Side-chain replacements in a minibinder for a betaproteobacterial acetyltransferase

The target is an acetyltransferase from Betaproteobacteria.

Target sequence: MSPTRPIASGAHLQHPGHALPYDDGTSIHLRLIEPDDFEREREFVEGLSPRTSYQRLMSVRKPTADELFRWTHIDRSREGAVVATVTIDGRERQVGVARYVMEGADGEAEFAMVIGDEWQGQGLGAQLLSALIELAKQSGVRRLYGNTLSENNAMRSLGRRFGFRQSREPGEAIITMLSLNLLPES

Starting binder: EEERLTPEEASRLMRLFLRFLQDNFGLEVMSGKARKLIKKFIRKAPGMTFDELMEAFREFLRELNADFR

Predicted complex (target, then binder):
């Protein structure tokens, strides 16, 4: 394997033939998050605000500078983050992210994934999840787990395709845990 | 005069709220903290008025955004 190629090199993290269908001249790149993503992360999180008839009901706070700093200046020995970006009019913009954080010393990591609503349903989830799994393996994660809504059939189906097992606590119908054992390196 | 939500009404509103989160905040996989907050909220929703439930949704949403990292 070639450890000299950083995952942040875009198409290598995601195989080159997986350009998502979008405007001509636009392609989606997957890479590791970087400190320079501070403003891209701000714009992404603030752009998740609802634009529907729910906006009076659902007030959304803006992320603080401290939160944005922590989200873009991660401790790579314990955390991983893969961003999905597009370039529009010469500007790179974040459209999704997948992250994990290792919990303690036993190689377990919790993951989360957020995809901008304009980009849902276009295969980005599979690409982000695949990239995050590879990053987690390289970082020594032994088990990756996360929680999704039980009604999110697309995410649950995606988890099954990647080998995640599903479980729920007794009496809990709304949230499903997805869990994947990552085999130790030999 | 305030009407309290029945268990059935609360369940229906909760499902709509959670669907809203999925559709509008891009949450495909949530943190364990968010999961615990959702469970706590589900347990308390029966017996609230609609206005009380909506305020609880707003508070939950503020806390949930902190968990995206």

All structures and binding outcomes here are computed predictions, with no experiments behind them.

The first candidate carried the binder replacements L18P, L27M and K39R, and its predicted affinity decreased. Neither it nor the starting binder could be placed reliably on the target, so contacts offered no explanation, although proline at 18 may have disturbed the first helix. The starting sequence remained the running best.

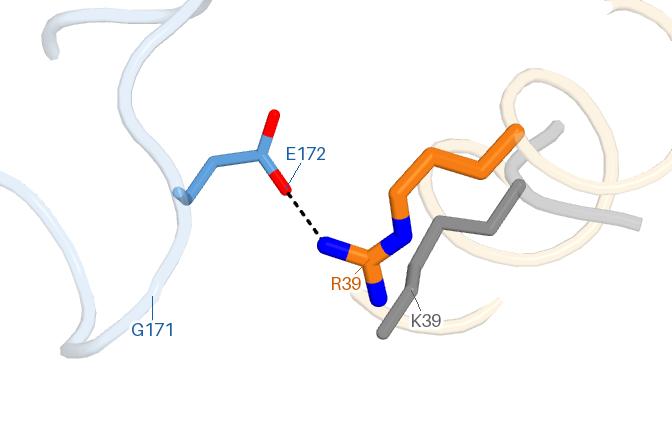
K39R near target G171 and E172, with the old binder laid onto the new pose, the old side chain in gray, the new one in orange and target residues in blue. Only one of the repeated predictions is pictured each time, with dashes for its possible hydrogen bonds; the text follows the consensus of the predictions, so the two can differ.

M30F with R69F was predicted to improve binding, and this became the running best. A well-defined complex appeared. F30, on the binder's short strand, formed backbone hydrogen bonds with target N147 and lay against target N147, T148, L149 and I175. F69, at the binder's C-terminus, met target W71, V97, R99 and V114. Both rings plausibly covered nonpolar surface, but their contributions could not be separated.

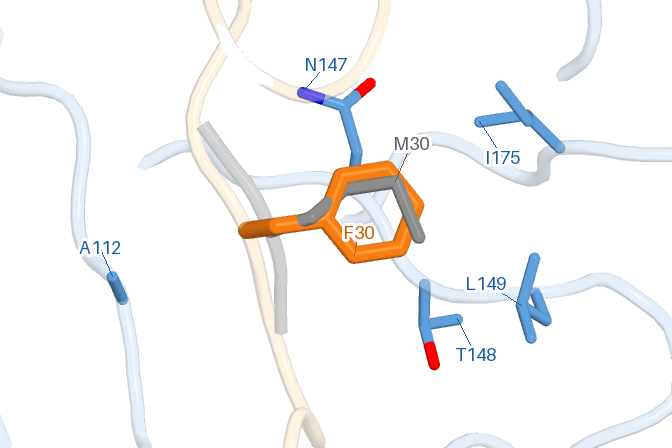
M30F with target A112, N147, T148, L149 and I175.

F20Y, in the first helix, left predicted affinity essentially unchanged and was not kept. Phenylalanine had touched target P50, Y54 and M58, while tyrosine reached only Y54. Elsewhere, binder K39 picked up target E172. The position seemed to tolerate either ring.

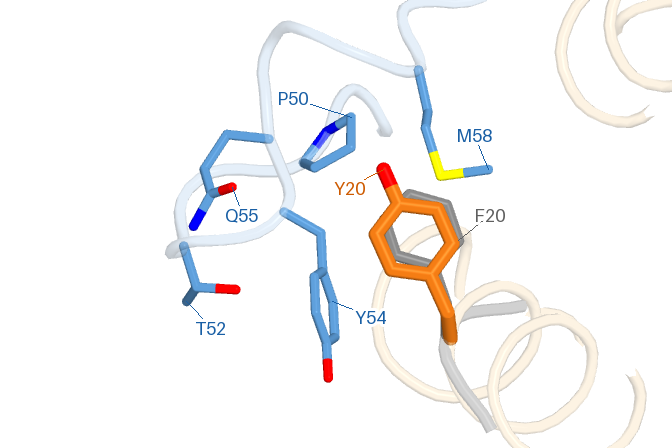
F20Y with target P50, Y54 and M58.

Next came G32S, R35K, L61E and N65K, which together were predicted to impair binding and were discarded. S32 added a hydrogen bond to target E110, and K35 formed a salt bridge with target E169. However, E61 put a charge against the nonpolar target M58, K65 only grazed the surface, and binder L18 lost target I174. Those costs may have outweighed the new polar contacts.

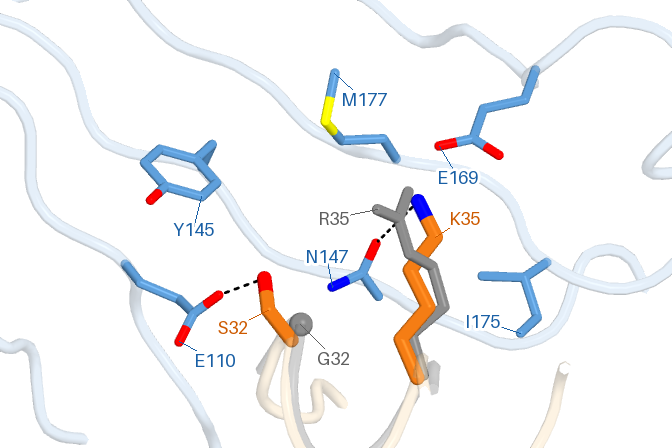
R35K and G32S with target E110, N147, E169 and I175.

With I42P alone, predicted affinity decreased, so the running best stood. Isoleucine in the second helix had rested on target I174, whereas the proline variant had no dependable placement. Proline lacks the backbone NH that a helix uses for hydrogen bonding, so it probably distorted the helix as well as removing a hydrophobic contact.

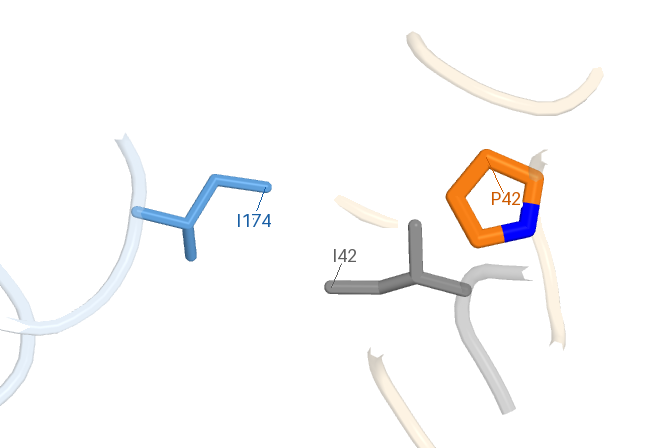
I42P near target I174, with the variant laid onto the earlier design's pose.

N65Q, in the third helix, was predicted to improve binding and was carried forward. Asparagine had only brushed target R61, E67 and W71. Glutamine settled against target V60 and R61 and hydrogen-bonded to the R61 backbone, while binder F69 gained target F44. One extra methylene apparently let the amide reach a partner.

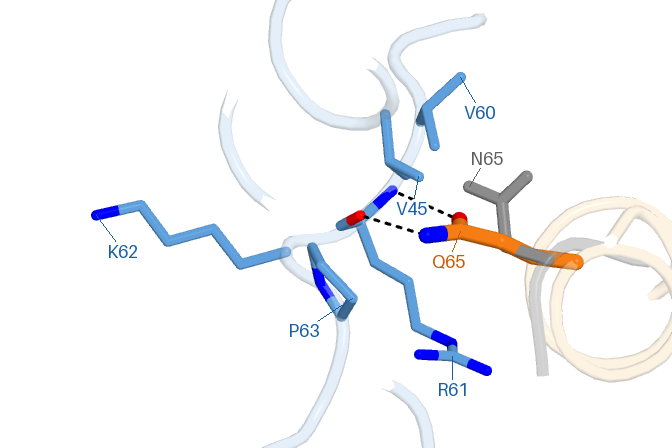
N65Q with target V60 and R61.

For the candidate combining S11D, F25L and L61M, predicted affinity increased, making it the new running best. At the end of the first helix, L25 met target L48, where phenylalanine had met target P50 and V60. D11, like the serine before it, had no lasting contact, and M61 traded packing on target M58 for a faint touch of target S59. A better fit at 25 was plausible, though this candidate alone could not establish it.

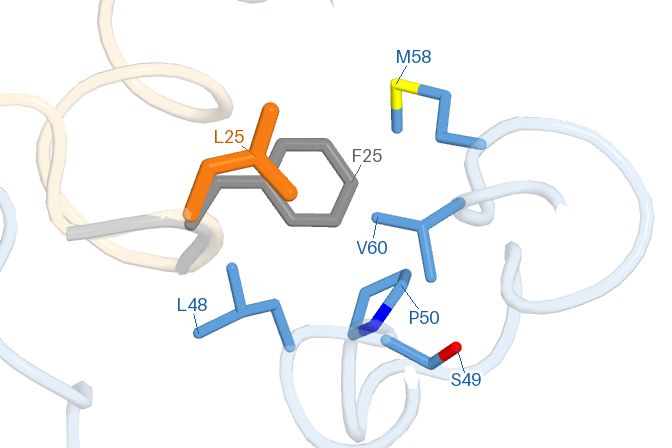
F25L with target L48, P50 and V60.

E28N, S31L, F57W and F69V together were predicted to impair binding severely and were dropped. On the binder's strand, N28 kept its hydrogen bonds but exchanged target I115 for M155. The smaller V69 lost target F44 and L48, and binder D23 lost its backbone hydrogen bond to target Q120. W57 stayed on target M58, and L31 gained packing on target E110, F111 and A112. The losses at 28 and 69 were reasonable suspects, but neither was isolated.

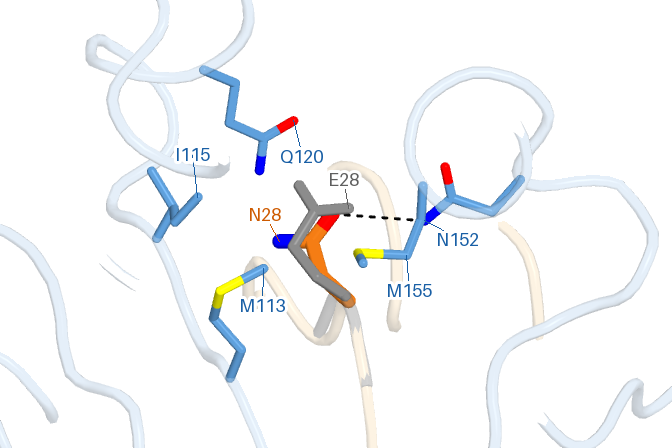
E28N with target M113, I115, N152 and M155.

Pairing E28G with R35K decreased predicted affinity, and the pair was set aside. Glycine preserved the backbone hydrogen bonds to target M113 and T148, but gave up glutamate's packing on target M113 and I115 and its hydrogen bond to target N152. K35 kept the salt bridge to target E169 while losing a hydrogen bond to target N147. The larger change was at 28, suggesting that backbone pairing needed support from a side chain.

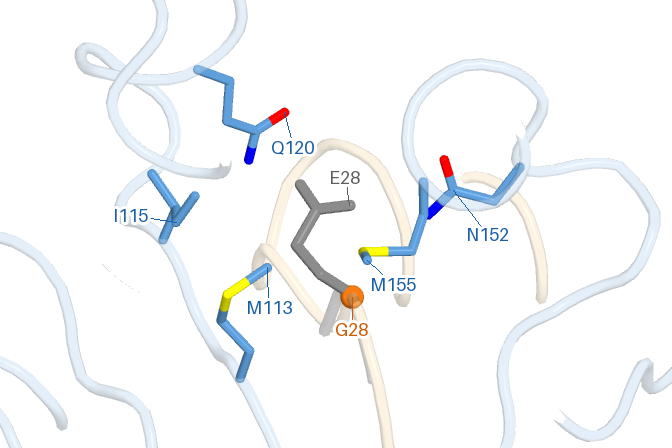
E28G with target M113, I115 and N152.

The replacements Q22P, S31D and R35P brought a large decrease in predicted affinity and were not retained. The binder no longer had a credible position on the target. Q22 had lain against target N152, and R35 had engaged target N147, E169 and I175. Prolines in two helices probably disrupted these contacts, and D31 may have been repelled by target E110, which serine had skimmed.

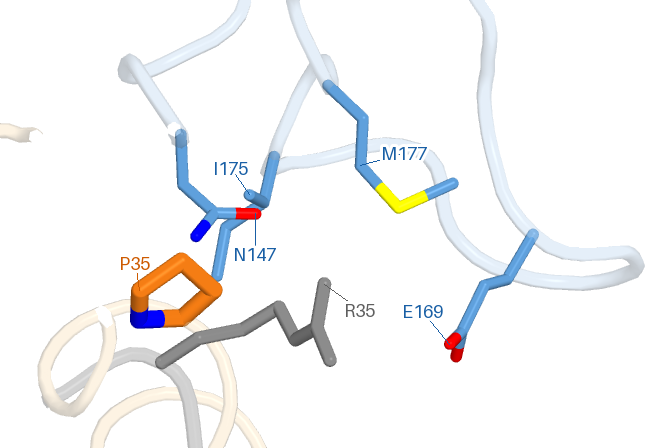
R35P near target N147, E169 and I175, with the variant laid onto the earlier design's pose.

L25F, a reversal of an earlier replacement, was predicted to impair binding, so leucine stayed. The ring kept target L48 and added V60, and binder R19 gained a salt bridge to target E151. These extra contacts did not explain the decrease. Still, the single replacement showed that the predictions preferred leucine here, perhaps for its shape.

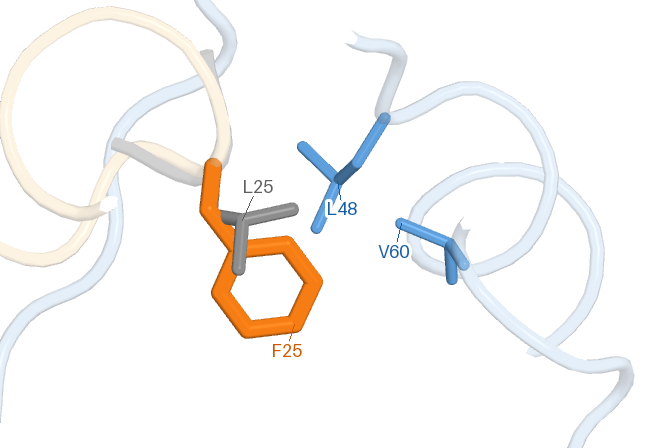
L25F with target L48 and V60.

S31G, G32S and R35K made no appreciable difference to predicted affinity, and the running best was retained. Loop position 31 stayed in only marginal contact. S32 added a hydrogen bond to target E110, while K35 lost the one to target N147 but kept its packing and its salt bridge to target E169. These small changes may have balanced, or each may have mattered little.

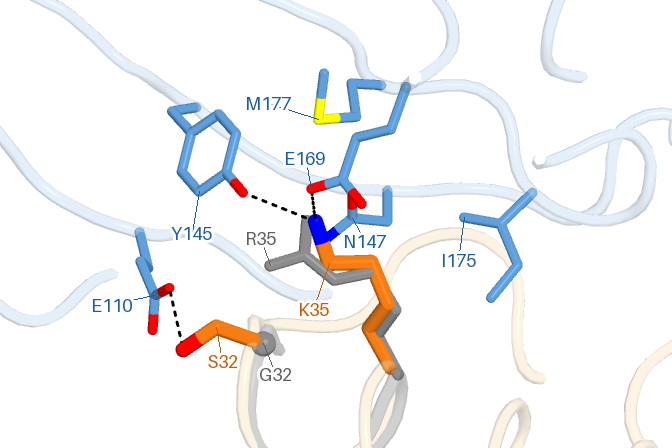
R35K and G32S with target E110, N147, E169 and I175.

Predicted affinity decreased with F20E, N24V and F57L, and none was adopted. E20 left target P50 but kept M58, added Y54 and hydrogen-bonded to Q55. V24 touched target Q55, where asparagine had touched P50. In the third helix, L57 failed to maintain phenylalanine's contact with target M58. Removing two aromatic rings from around that methionine may have cost more than the hydrogen bond returned.

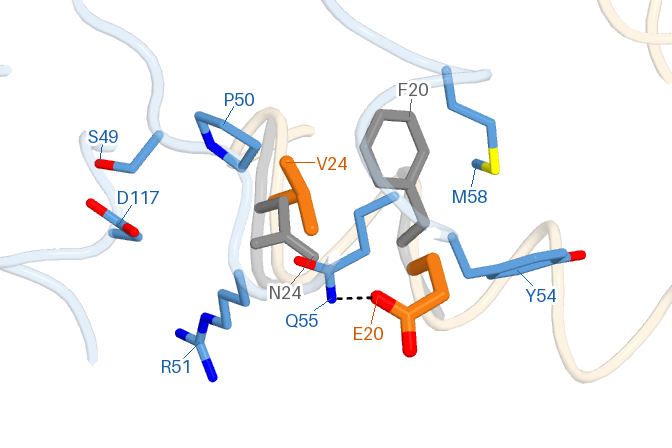
N24V and F20E with target P50, Y54, Q55 and M58.

G26N with F69I was predicted to impair binding greatly and went no further. Loop residue G26 had made a backbone hydrogen bond with target I115. Asparagine lost it, despite packing on target L48 and I115 and hydrogen-bonding to target D117. I69 kept only target W71 from phenylalanine's broad hydrophobic patch. Binder F17, L18 and D23 also lost contacts, hinting at a wider shift that either replacement could have caused.

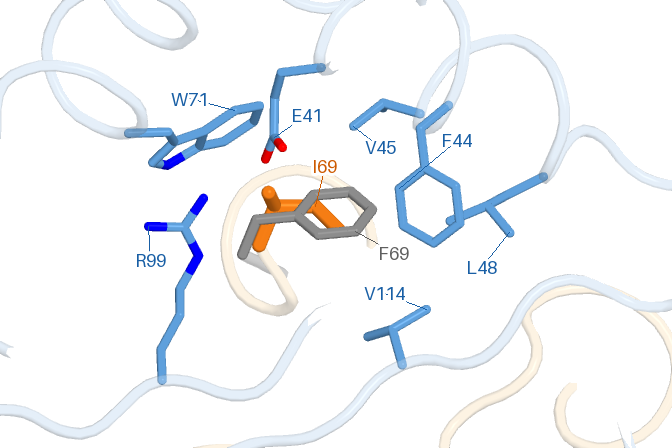
F69I with target F44, V45, L48, W71 and V114.

Another candidate combined F20E, K39V, Q65K and F69Y, and predicted affinity decreased, leaving the running best in place. E20 traded target P50 and M58 for Y54, and V39 could not keep lysine's salt bridge to target E169. K65 hydrogen-bonded to the backbone of target V45 instead of R61. Y69 held on to target W71 but left F44, V45, L48 and V114. With so many contacts altered, no single cause stood out.

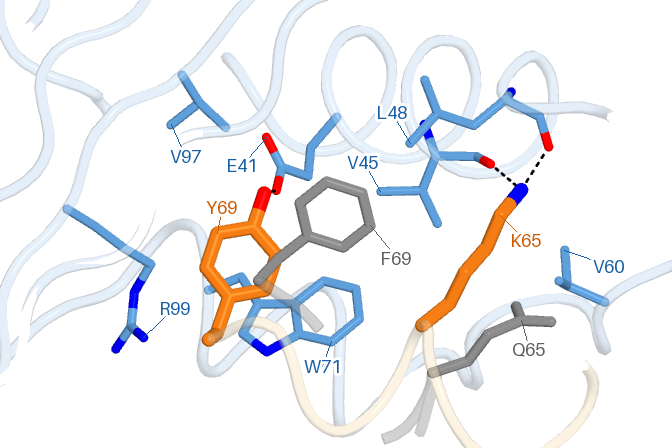
F69Y and Q65K with target V45, L48, V60, W71 and R99.

L27N and E28W produced a steep decrease in predicted affinity and were left behind. Loop position 27 only skimmed target M113 and V114, before and after. W28 kept the backbone pairing and spread onto target Q120, A154 and M155, but lost the hydrogen bond to target N152. Binder L18, D23 and L25 all lost contacts, so the bulky indole may have displaced the first helix. An effect of N27 on the loop could not be excluded.

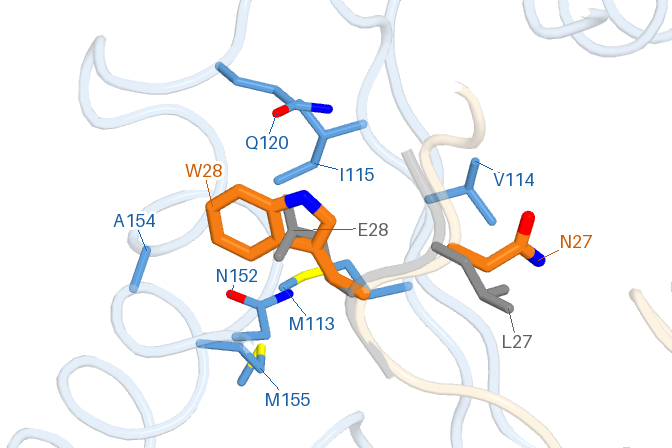
E28W and L27N with target M113, V114, I115, Q120 and N152.

G32S on its own left predicted affinity about the same, and glycine was kept. At the start of the second helix, serine preserved the backbone hydrogen bond to target E110 and added another through its hydroxyl. That bond may simply have replaced one to water, for little net gain.

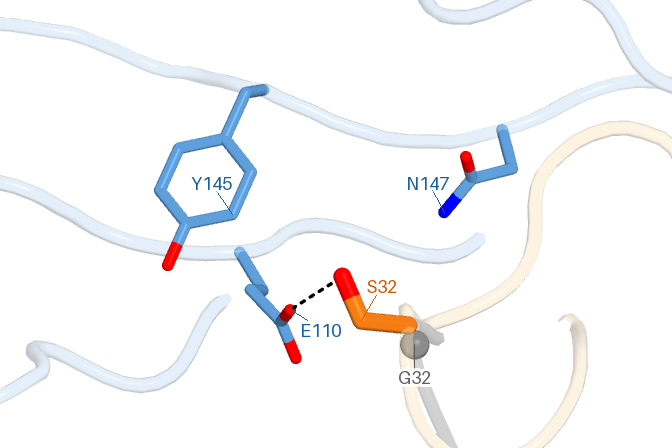
G32S with target E110, Y145 and N147.

L13E, D23E, R35K and E55A together were predicted to improve binding and became the running best. The local changes were modest. E13 brushed target Y54, where leucine had no stable contact, E23 kept the backbone hydrogen bond to target Q120, and position 55 remained without a steady partner. K35 kept its salt bridge to target E169 but not the hydrogen bond to N147. Elsewhere, binder L18 moved from target L149 to E151, and binder F68 gained target E41 and W71 as F69 lost V45 and W71. This repacking may have helped, but no one replacement could be credited.

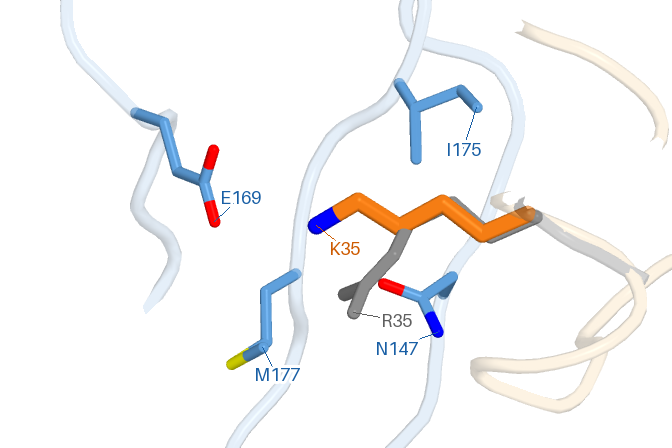
R35K with target N147, E169 and I175.

That candidate was the best overall, with a confidently modelled interface and far higher predicted affinity than the start.

Final binder: EEERLTPEEADREMRLFLRFLQENLGLEVFSGKAKKLIKKFIRKAPGMTFDELMAAFREFMRELQADFF

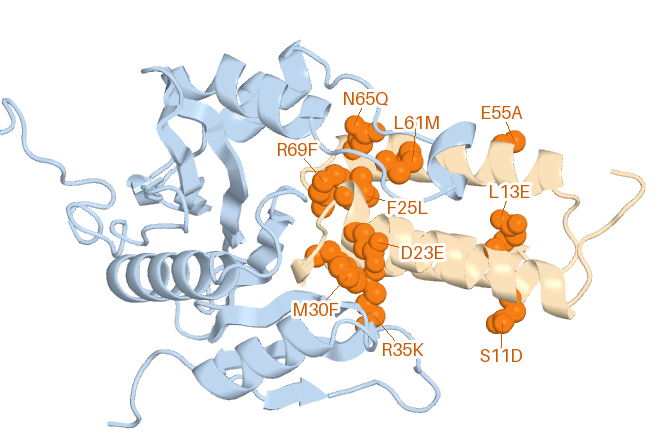
The whole final complex, with the target in pale blue, the binder in pale orange and side chains that differ from the start as orange spheres.

For this target, the predictions favored a short binder segment joined to the enzyme by backbone hydrogen bonds: G26 to target I115, E28 and V29 to target M113, and F30 to target N147. Side chains supported that pairing, with glutamate at 28 reaching target N152, valine at 29 among target F111, A112 and M155, and an aromatic ring at 30 against target L149 and I175.

Around that segment, the favored design placed hydrophobic L18, I38 and I42 on target I174 and I175, and positive charges at 35 and 39 opposite target E169 and E172. Binder F50, M54 and F57 covered the patch formed by target Y54, L57 and M58, while F68 and F69 shared the region around target V45, W71 and V114. Single replacements gave the firmest preferences: glutamine over asparagine at 65, leucine over phenylalanine at 25, and isoleucine over proline at 42.

The predictions argued against prolines within the helices. Candidates that replaced G26, E28 or F69 also all had lower predicted affinity, although each carried other changes. Extra contacts alone were a poor guide, since the added hydrogen bond at 32 and the added packing at 25 brought no predicted benefit.